Mutating a nanobody against a VapC family toxin

The starting design is a nanobody (VHH) modelled against the side of its target, a VapC family toxin from a type II toxin-antitoxin system of Methylococcaceae. All structures and outcomes here are computed predictions, and none has been tested by experiment.

Target sequence: MVVDSSILIALLLNETDADQYAQILLETDSLFISAVSVVEASMVIEYKKGNVGANKLDELLKLIAPVVIAFDQEQAQLARQAWRQFGKGRHPAKLNFGDCCSYAAARYTDQPLLFKGNDFNQTDIPSVLYHPSQAD

Starting design: QVQLQESGGGLVQAGGSLRLSCAASGSTESFHNYGWYRQAPGKQRELVAVIFDDFKYYADSVKGRFTISRDNAKNTVYLQMDSLRPEDTAVYYCNAATNRGDRKNYWGQGTQVTVSS

Here is the predicted structure of the unmutated complex.
């Protein structure tokens, strides 16, 4: 699975369902994250919690040990396509820059995406928590 | 072949303490982290605690009451459970995970913990 930065932030801020997210991340056999999502999570948590937040993010990443996917030209094209199709101001999914990069990583790896909220539910990316076939 | 064996479960009164042990055997040198999970009757398995080197993570429901620790020389992980509550009644499972490319999770058979009011 690919994990979005929204999940890391939920864990670091102990938001609702944080323990469920931690369990999913620890139990999965294959865990990926976009390098862009690492930067996004770092910026968000350091703004909110300073160096304490940054240290906790580093510890979390060491614990869950994701494969960090370098952002390359193929993912740039996938993210650009995601923005054109689902982007903020263009579609009800309202994907922002970071969302498009998480979308790209999920398409690049052919993996479902673990995310908090509903933004990706209106996209064609398989969700870890919501089975698309059961949503009908 | 990897094997995880839990011990130390049993019946205890509310407010009491138990210490769970999990001995790992077989090809254990590739393990990245160890953890404890629990499953109450009719409920899904839930995370209790994880240890990675000196880093520890606890589920919100057990923070301040439970302590995870590890003895690397014995390939053994422990869960010290203090101030036990009836809600802690469950089968407790030891978990170990690898970090060599694809992450693999290994599970023990479980040990019953019963907390009477």
């Amino acid at each position: 699975m690919v994990v979005d930065s929204s999940i890391l932030i939920a864990l670091l801020l102990n938001e609702t369902d944080a323990d469920q997210y931690a369990q999913i991340l620890l139990e999965t056999d294959s865990l990926f994250i976009s390098a862009v999502s690492v930067v996004e999570a770092s910026m968000v948590i350091e703004y909110k919690k300073g160096n304490v937040g940054a240290n906790k993010l580093d510890e979390l990443l060491k614990l869950i040990a994701p494969v960090v996917i370098a952002f390359d030209q193929e993912q740039a094209q996938l993210a650009r396509q995601a923005w054109r199709q689902f982007g903020k101001g263009r579609h009800p999914a309202k994907l922002n820059f970071g969302d498009c990069c998480s979308y790209a990583a999920a398409r690049y790896t052919d993996q479902p995406l673990l995310f908090k909220g509903n933004d990706f539910n209106q996209t064609d990316i398989p969700s870890v928590l919501y089975h698309p076939s059961q949503a009908d | 072949q990897v094997q995880l064996q839990e011990s130390g479960g049993g019946l205890v009164q509310a407010g009491g303490s138990l210490r769970l042990s999990c001995a790992a055997s077989g090809s254990t040198e590739s393990f990245h982290n160890y953890g404890w999970y629990r499953q109450a009757p009719g409920k899904q398995r839930e995370l209790v605690a994880v240890i990675f080197d000196d880093f520890k993570y606890y589920a919100d429901s057990v923070k301040g009451r439970f302590t995870i620790s590890r003895d690397n020389a014995k390939n053994t992980v422990y869960l010290q459970m203090d101030s036990l509550r009836p809600e802690d009644t469950a089968v407790y499972y030891c978990n170990a995970a690898t970090n060599r490319g694809d992450r693999k999770n290994y599970w023990g058979q479980g040990t019953q913990v019963t907390v009477s009011s």

Residues are numbered sequentially along each chain, without an antibody numbering scheme. The binder's framework lies along one target helix, with Tyr37, Arg45 and Leu47 meeting the target's Ala22, Gln23, Leu26 and Glu27. The binder's CDR1 and CDR2 loops gather around the target's Leu63, in another helical stretch, while CDR3 reaches the target's Asp29 and Ser30. Each new design is made from the working design, the best so far, and compared with it.

Design 1. Does mutating Asn33 to Tyr and Arg103 to His weaken the interaction with the target?

Result: Yes, the predicted interaction is much weaker. In the starting design, Asn33 of CDR1 rests against the target's Leu63, and Arg103 of CDR3 hydrogen bonds to the backbone of the target's Leu26 and Asp29. The variant has no reliable placement on the target. Tyrosine may crowd Leu63, or histidine may lack arginine's reach, but the two effects cannot be separated.

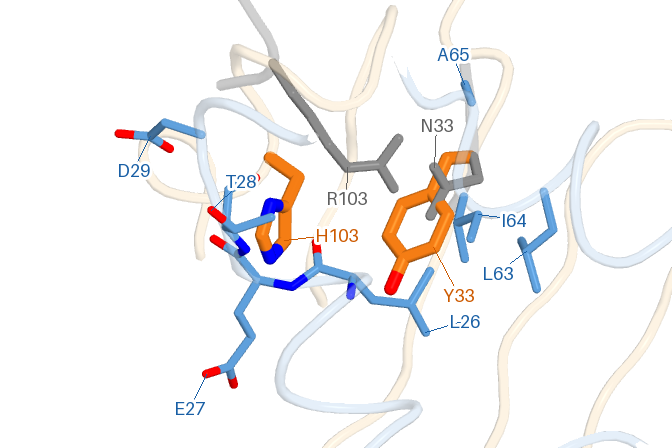
Asn33 to Tyr and Arg103 to His, overlaid on the earlier pose near the target's Leu26, Asp29 and Leu63, with old side chains gray, new ones orange and target residues blue. Dashes in these pictures mark polar contacts in a single prediction; the description keeps to bonds found in a majority of the models.

Design 2. Do Arg103 to Trp and Asn105 to Arg make a better or a worse binder?

Result: A far worse binder, by prediction. Asn105, also in CDR3, normally hydrogen bonds to the backbone of the target's Leu26 and Glu27. With both mutations, the model finds no convincing pose. Bonds to backbone depend on exact length and direction, so either replacement could spoil the fit.

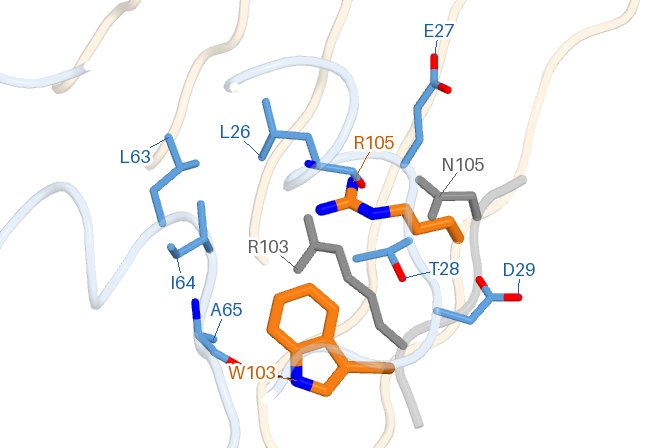
Arg103 to Trp and Asn105 to Arg, with the target's Leu26 to Asp29 and Leu63 to Ala65.

Design 3. Suppose Phe55 to Tyr and Tyr57 to Lys are introduced. What happens to binding?

Result: It is predicted to weaken greatly. In the original CDR2, Phe55 lies against the target's Glu59 and Leu63, while Tyr57 covers the target's Ala22 and hydrogen bonds to its Asp19. The variant cannot be placed with confidence. Lysine might pair with Asp19 but offers no ring to cover Ala22, and the added hydroxyl at 55 could also be at fault.

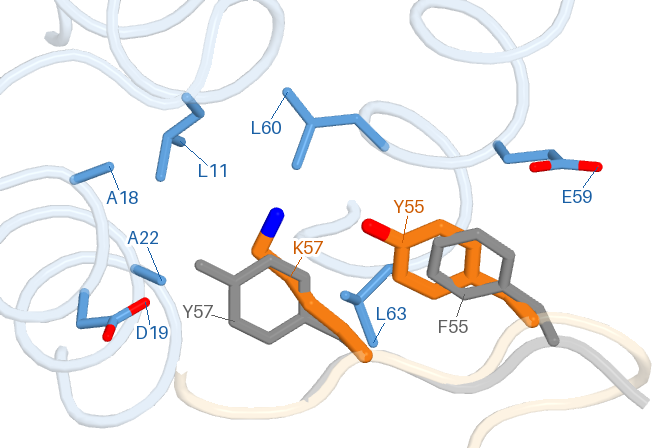
Phe55 to Tyr and Tyr57 to Lys, overlaid on the earlier pose beside the target's Asp19, Ala22, Glu59 and Leu63.

Design 4. Is the binder mutation Glu29 to Ile harmful or helpful?

Result: Helpful, the prediction suggests. Neither side chain at this CDR1 position keeps a steady contact with the target. Elsewhere, Arg103 gains packing against the target's Leu26, while Leu47 loses its contact with that residue and Asn105 stops packing against the target's Glu27. These shifts do not explain the gain, though removing a negative charge may help near an acidic target. Ile29 is carried into the working design.

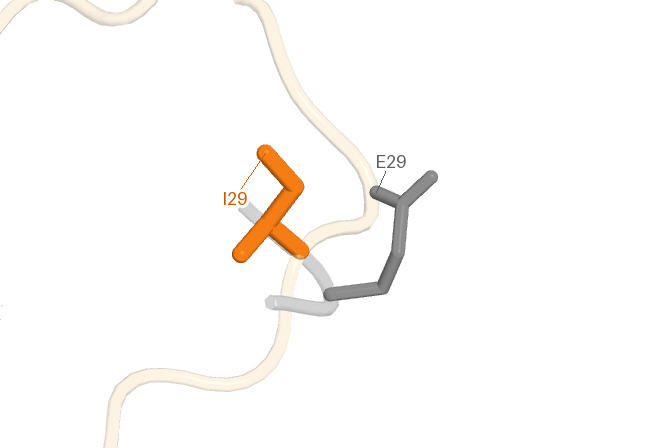
Glu29 to Ile in the binder, with no target residue near enough to be drawn.

Design 5. Does the variant with Phe52 to Leu and Lys104 to Arg bind more tightly than the working design?

Result: Yes, it is predicted to bind more tightly. Leu52 in CDR2 sits against the target's Lys62 and Leu63, as phenylalanine did. The binder's Asp53 now forms a salt bridge with Lys62, and Leu47 regains the target's Leu26. Position 104 in CDR3 makes no lasting contact before or after. The smaller leucine may let CDR2 settle closer, although neither mutation can take the credit alone. Both are carried forward.

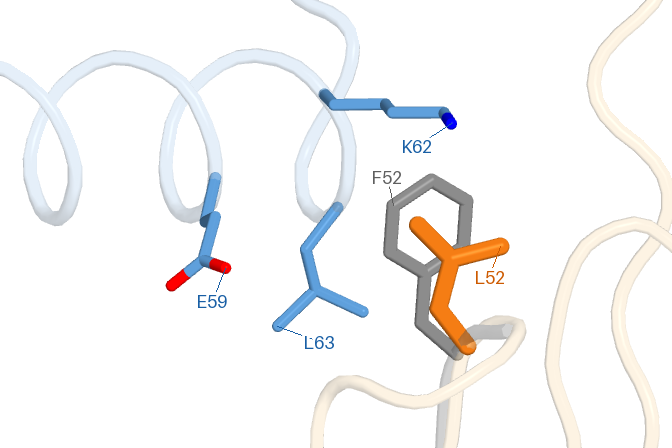
Phe52 to Leu, beside the target's Glu59, Lys62 and Leu63.

Design 6. How does binding shift, if at all, with Asn99 to Val?

Result: Predicted binding shifts upward. Asn99 in CDR3 only grazes the target's Ala65, whereas valine packs against it. Farther along the loop, Asp102 gains contact with the target's Asp29 and a hydrogen bond to its Ser30. A compact nonpolar side chain is a natural partner for alanine's methyl group, and its branching may also steady the loop. The working design now carries Ile29, Leu52, Val99 and Arg104.

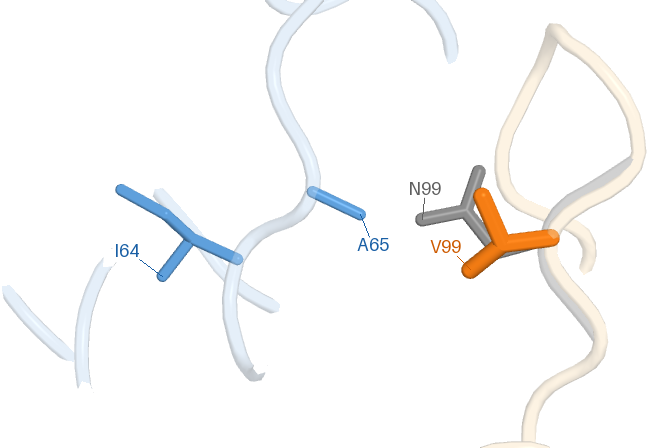
Asn99 to Val, beside the target's Ile64 and Ala65.

Design 7. Does Phe55 to Ala weaken the interaction?

Result: Yes, it weakens the modelled interaction considerably. The phenylalanine ring spans the target's Glu59 and Leu63, while alanine just brushes Glu59 and no longer reaches Leu63. The likely cost is the loss of nonpolar cover over that leucine.

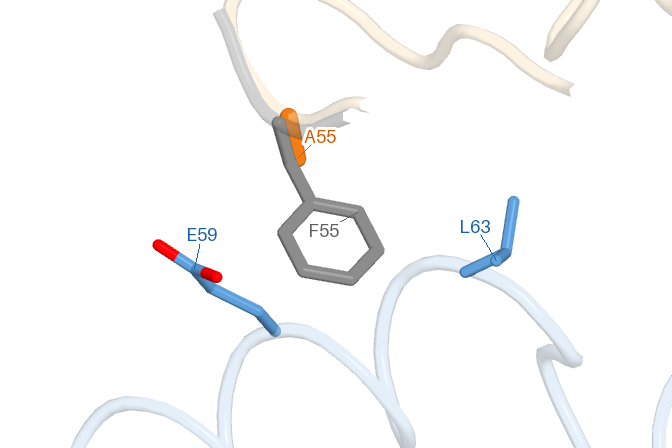
Phe55 to Ala, with the target's Glu59 and Leu63.

Design 8. Does Leu52 to Val give a better or a worse binder?

Result: A much worse one, according to the model. Valine still touches the target's Lys62 and Leu63, but its neighbors rearrange. The binder's His32 loses its hydrogen bond to the Leu63 backbone, Asn33 comes away from Leu63, and Asp102 leaves the target's Asp29. New packing by His32, Asp53 and Tyr57 does not appear to compensate. Valine is shorter and branches closer to the backbone, which may change how the loops seat.

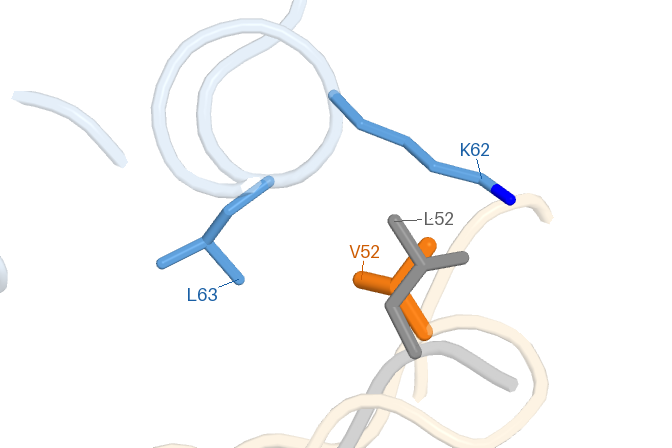
Leu52 to Val, with the target's Lys62 and Leu63.

Design 9. Suppose Arg103 becomes Lys. What happens to binding?

Result: It is expected to weaken sharply. In the working design, Arg103 packs against the target's Leu26 and Asp29, pairs backbone to backbone with Asp29, and hydrogen bonds to the backbone of the target's Leu63. With lysine, no dependable pose emerges. Since the positive charge remains, the site probably needs arginine's flat guanidinium group, with its longer reach and spread of hydrogen bond donors.

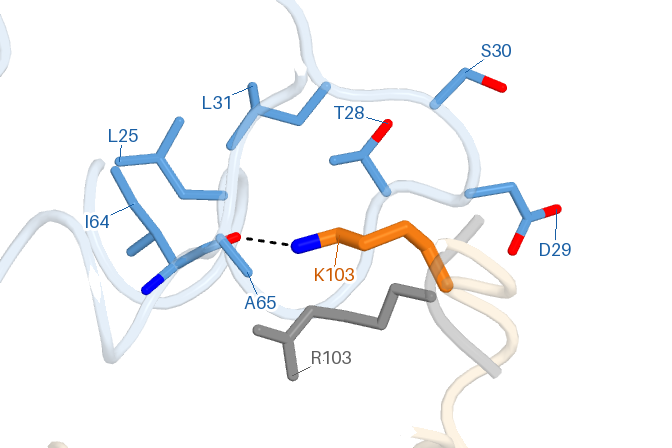
Arg103 to Lys, among target residues including Leu25, Asp29, Ser30 and Ile64.

Design 10. Are Val50 to Met and Phe55 to Ile, together, harmful or helpful?

Result: Very harmful, the prediction suggests. Val50 of CDR2 sits against the target's Leu26 and Leu63, and Phe55 also covers Leu63. The variant has no trustworthy pose, although both replacements are nonpolar. Shape therefore seems to matter: methionine may overfill its space, isoleucine may cover less than the ring, or both.

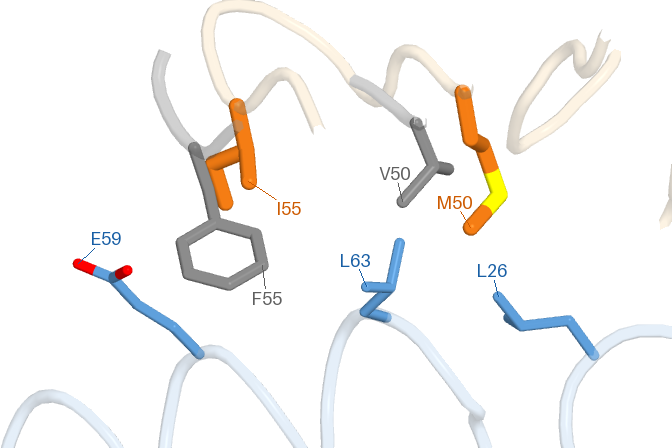
Val50 to Met and Phe55 to Ile, with the target's Leu26, Glu59 and Leu63.

Design 11. Does the Leu52 to Tyr variant bind more tightly than the working design?

Result: No, less tightly in the prediction. Tyrosine keeps the packing against the target's Lys62 and Leu63, but the salt bridge from the binder's Asp53 to Lys62 disappears. That bridge was also absent with Phe52, suggesting that an aromatic ring here hinders the pairing.

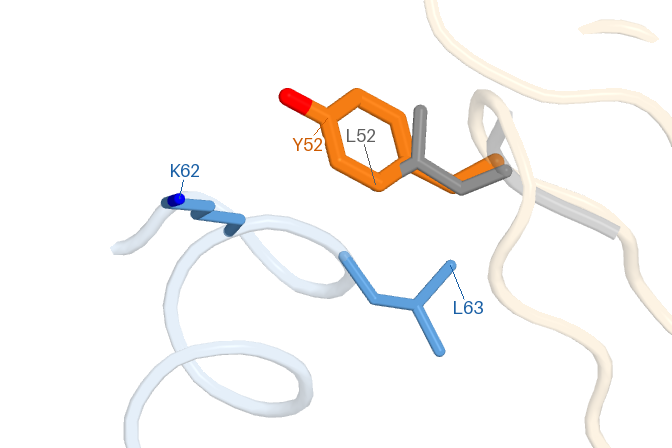
Leu52 to Tyr, with the target's Lys62 and Leu63.

Design 12. How does binding shift, if at all, with Arg103 to Tyr?

Result: Predicted binding shifts steeply downward. Arginine links the target's Leu26, Asp29 and Leu63, and with tyrosine the model cannot settle on a placement. A rigid ring with one hydroxyl probably cannot follow arginine's path to the target backbone.

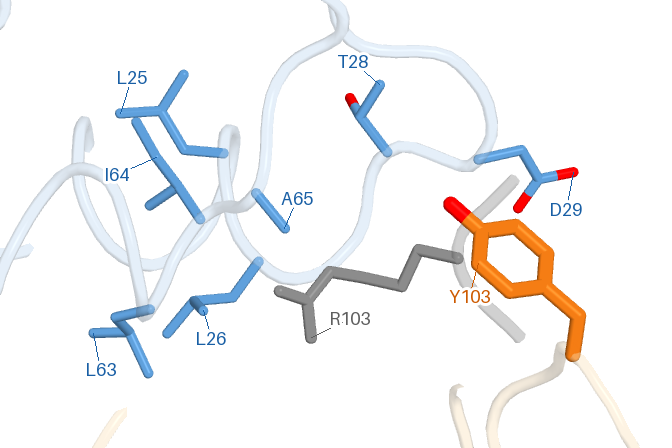
Arg103 to Tyr, overlaid on the earlier pose near the target's Leu26, Asp29 and Leu63.

Design 13. Does Tyr57 to Ser weaken the interaction?

Result: Yes, the computed interaction is far weaker. Serine keeps neither tyrosine's hydrogen bond to the target's Asp19 nor its packing against Ala22. The binder's Leu47, Phe55 and His32 also lose contacts, while Trp107 gains one with the target's Glu27. Serine has a hydroxyl, but apparently needs a ring's length to deliver it.

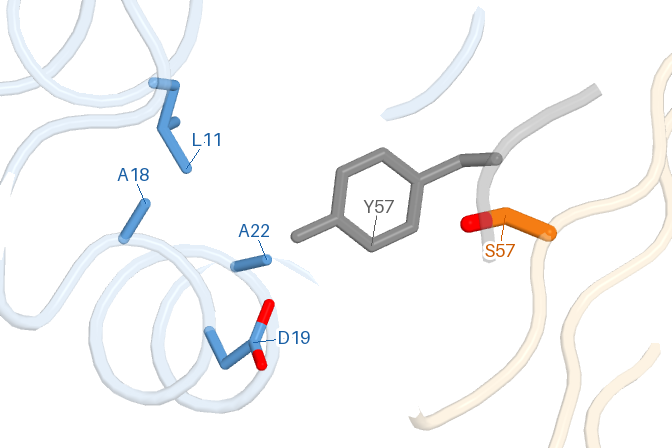
Tyr57 to Ser, with the target's Leu11, Ala18, Asp19 and Ala22.

Design 14. Do Leu52 to Asn and Val99 to Ile make a better or a worse binder?

Result: A worse binder, as modelled. Ile99 packs against the target's Ala65, as valine does. Asn52 still touches the target's Leu63 but trades packing on Lys62 for a hydrogen bond to its backbone. The binder's Asn33 and Arg103 gain bonds to the target backbone, while the Asp53 salt bridge, the His32 bond to Leu63 and the Asn33 packing are lost. The new bonds seem not to repay those losses, and either mutation could be responsible.

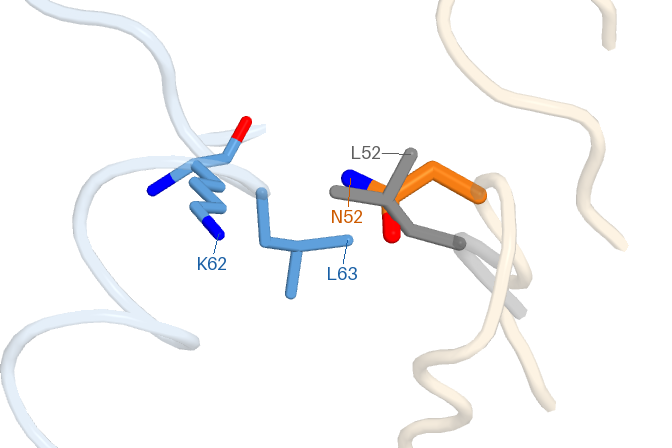
Leu52 to Asn, with the target's Lys62 and Leu63.

Design 15. Suppose Val99 becomes Ser. What happens to binding?

Result: It is predicted to fall a long way. Valine rests against the target's Ala65, and the serine variant has no credible pose. Losing nonpolar bulk is a plausible cause. However, earlier designs hold a pose with polar Asn99, so serine's small size or its effect on the loop may also matter.

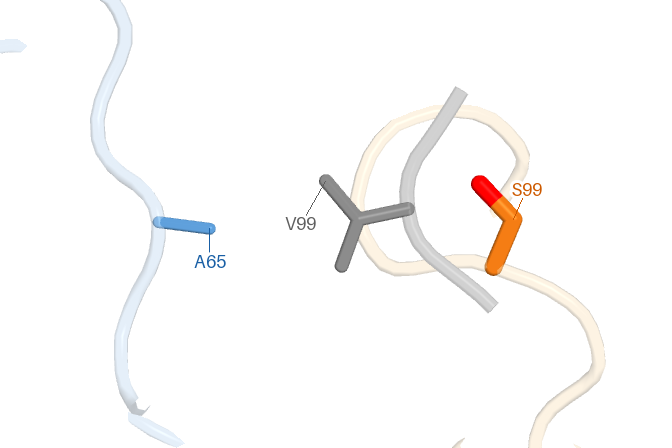
Val99 to Ser, beside the target's Ala65.

Design 16. Is Tyr57 to His harmful or helpful?

Result: Strongly harmful, the prediction suggests. Histidine holds on to neither Asp19 nor Ala22 of the target. The binder's Leu47 also loses Ala22 and its Asp102 leaves the target's Asp29, while Asn105 and Trp107 gain contacts with the target's Glu27. A shorter ring appears no more sufficient than serine's hydroxyl, so the site probably needs tyrosine's ring and reach together.

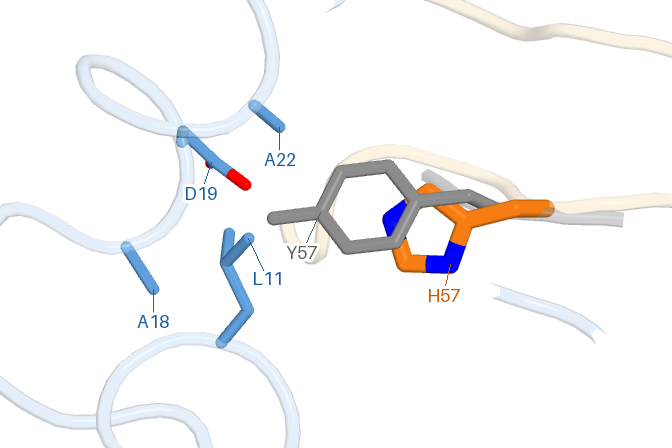
Tyr57 to His, with the target's Leu11, Ala18, Asp19 and Ala22.

The best design overall is design 6, which carries Glu29 to Ile, Phe52 to Leu, Asn99 to Val and Lys104 to Arg. Its interface is modelled with confidence, and its predicted binding is far better than that of the starting design.

Final design: QVQLQESGGGLVQAGGSLRLSCAASGSTISFHNYGWYRQAPGKQRELVAVILDDFKYYADSVKGRFTISRDNAKNTVYLQMDSLRPEDTAVYYCNAATVRGDRRNYWGQGTQVTVSS

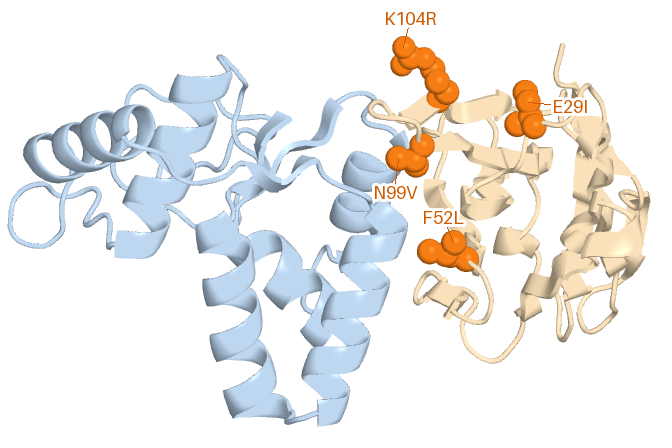
The whole final complex, with the target pale blue, the binder pale orange and side chains that differ from the start as orange spheres.

For this target, the predictions favor closely fitted nonpolar side chains around its Leu63: Phe at binder position 55 and Leu at 52, alongside Val50, with room for Asp53 to pair with the target's Lys62. They favor Tyr at 57 to span the target's Asp19 and Ala22, Arg at 103 to connect its Leu26, Asp29 and Leu63, and Val at 99 against its Ala65. Away from the contacts, Ile is preferred to Glu at binder position 29. The framework contacts with the target's Gln23 and Glu27 persist, but are never tested by mutation.

The predictions argue against shrinking 55 to Ala, 57 to Ser or His, or 99 to Ser, and against Val or Tyr at 52. They also disfavor replacing Arg103, even with Lys. At these positions, matching charge or general character appears insufficient without the length and shape to fit.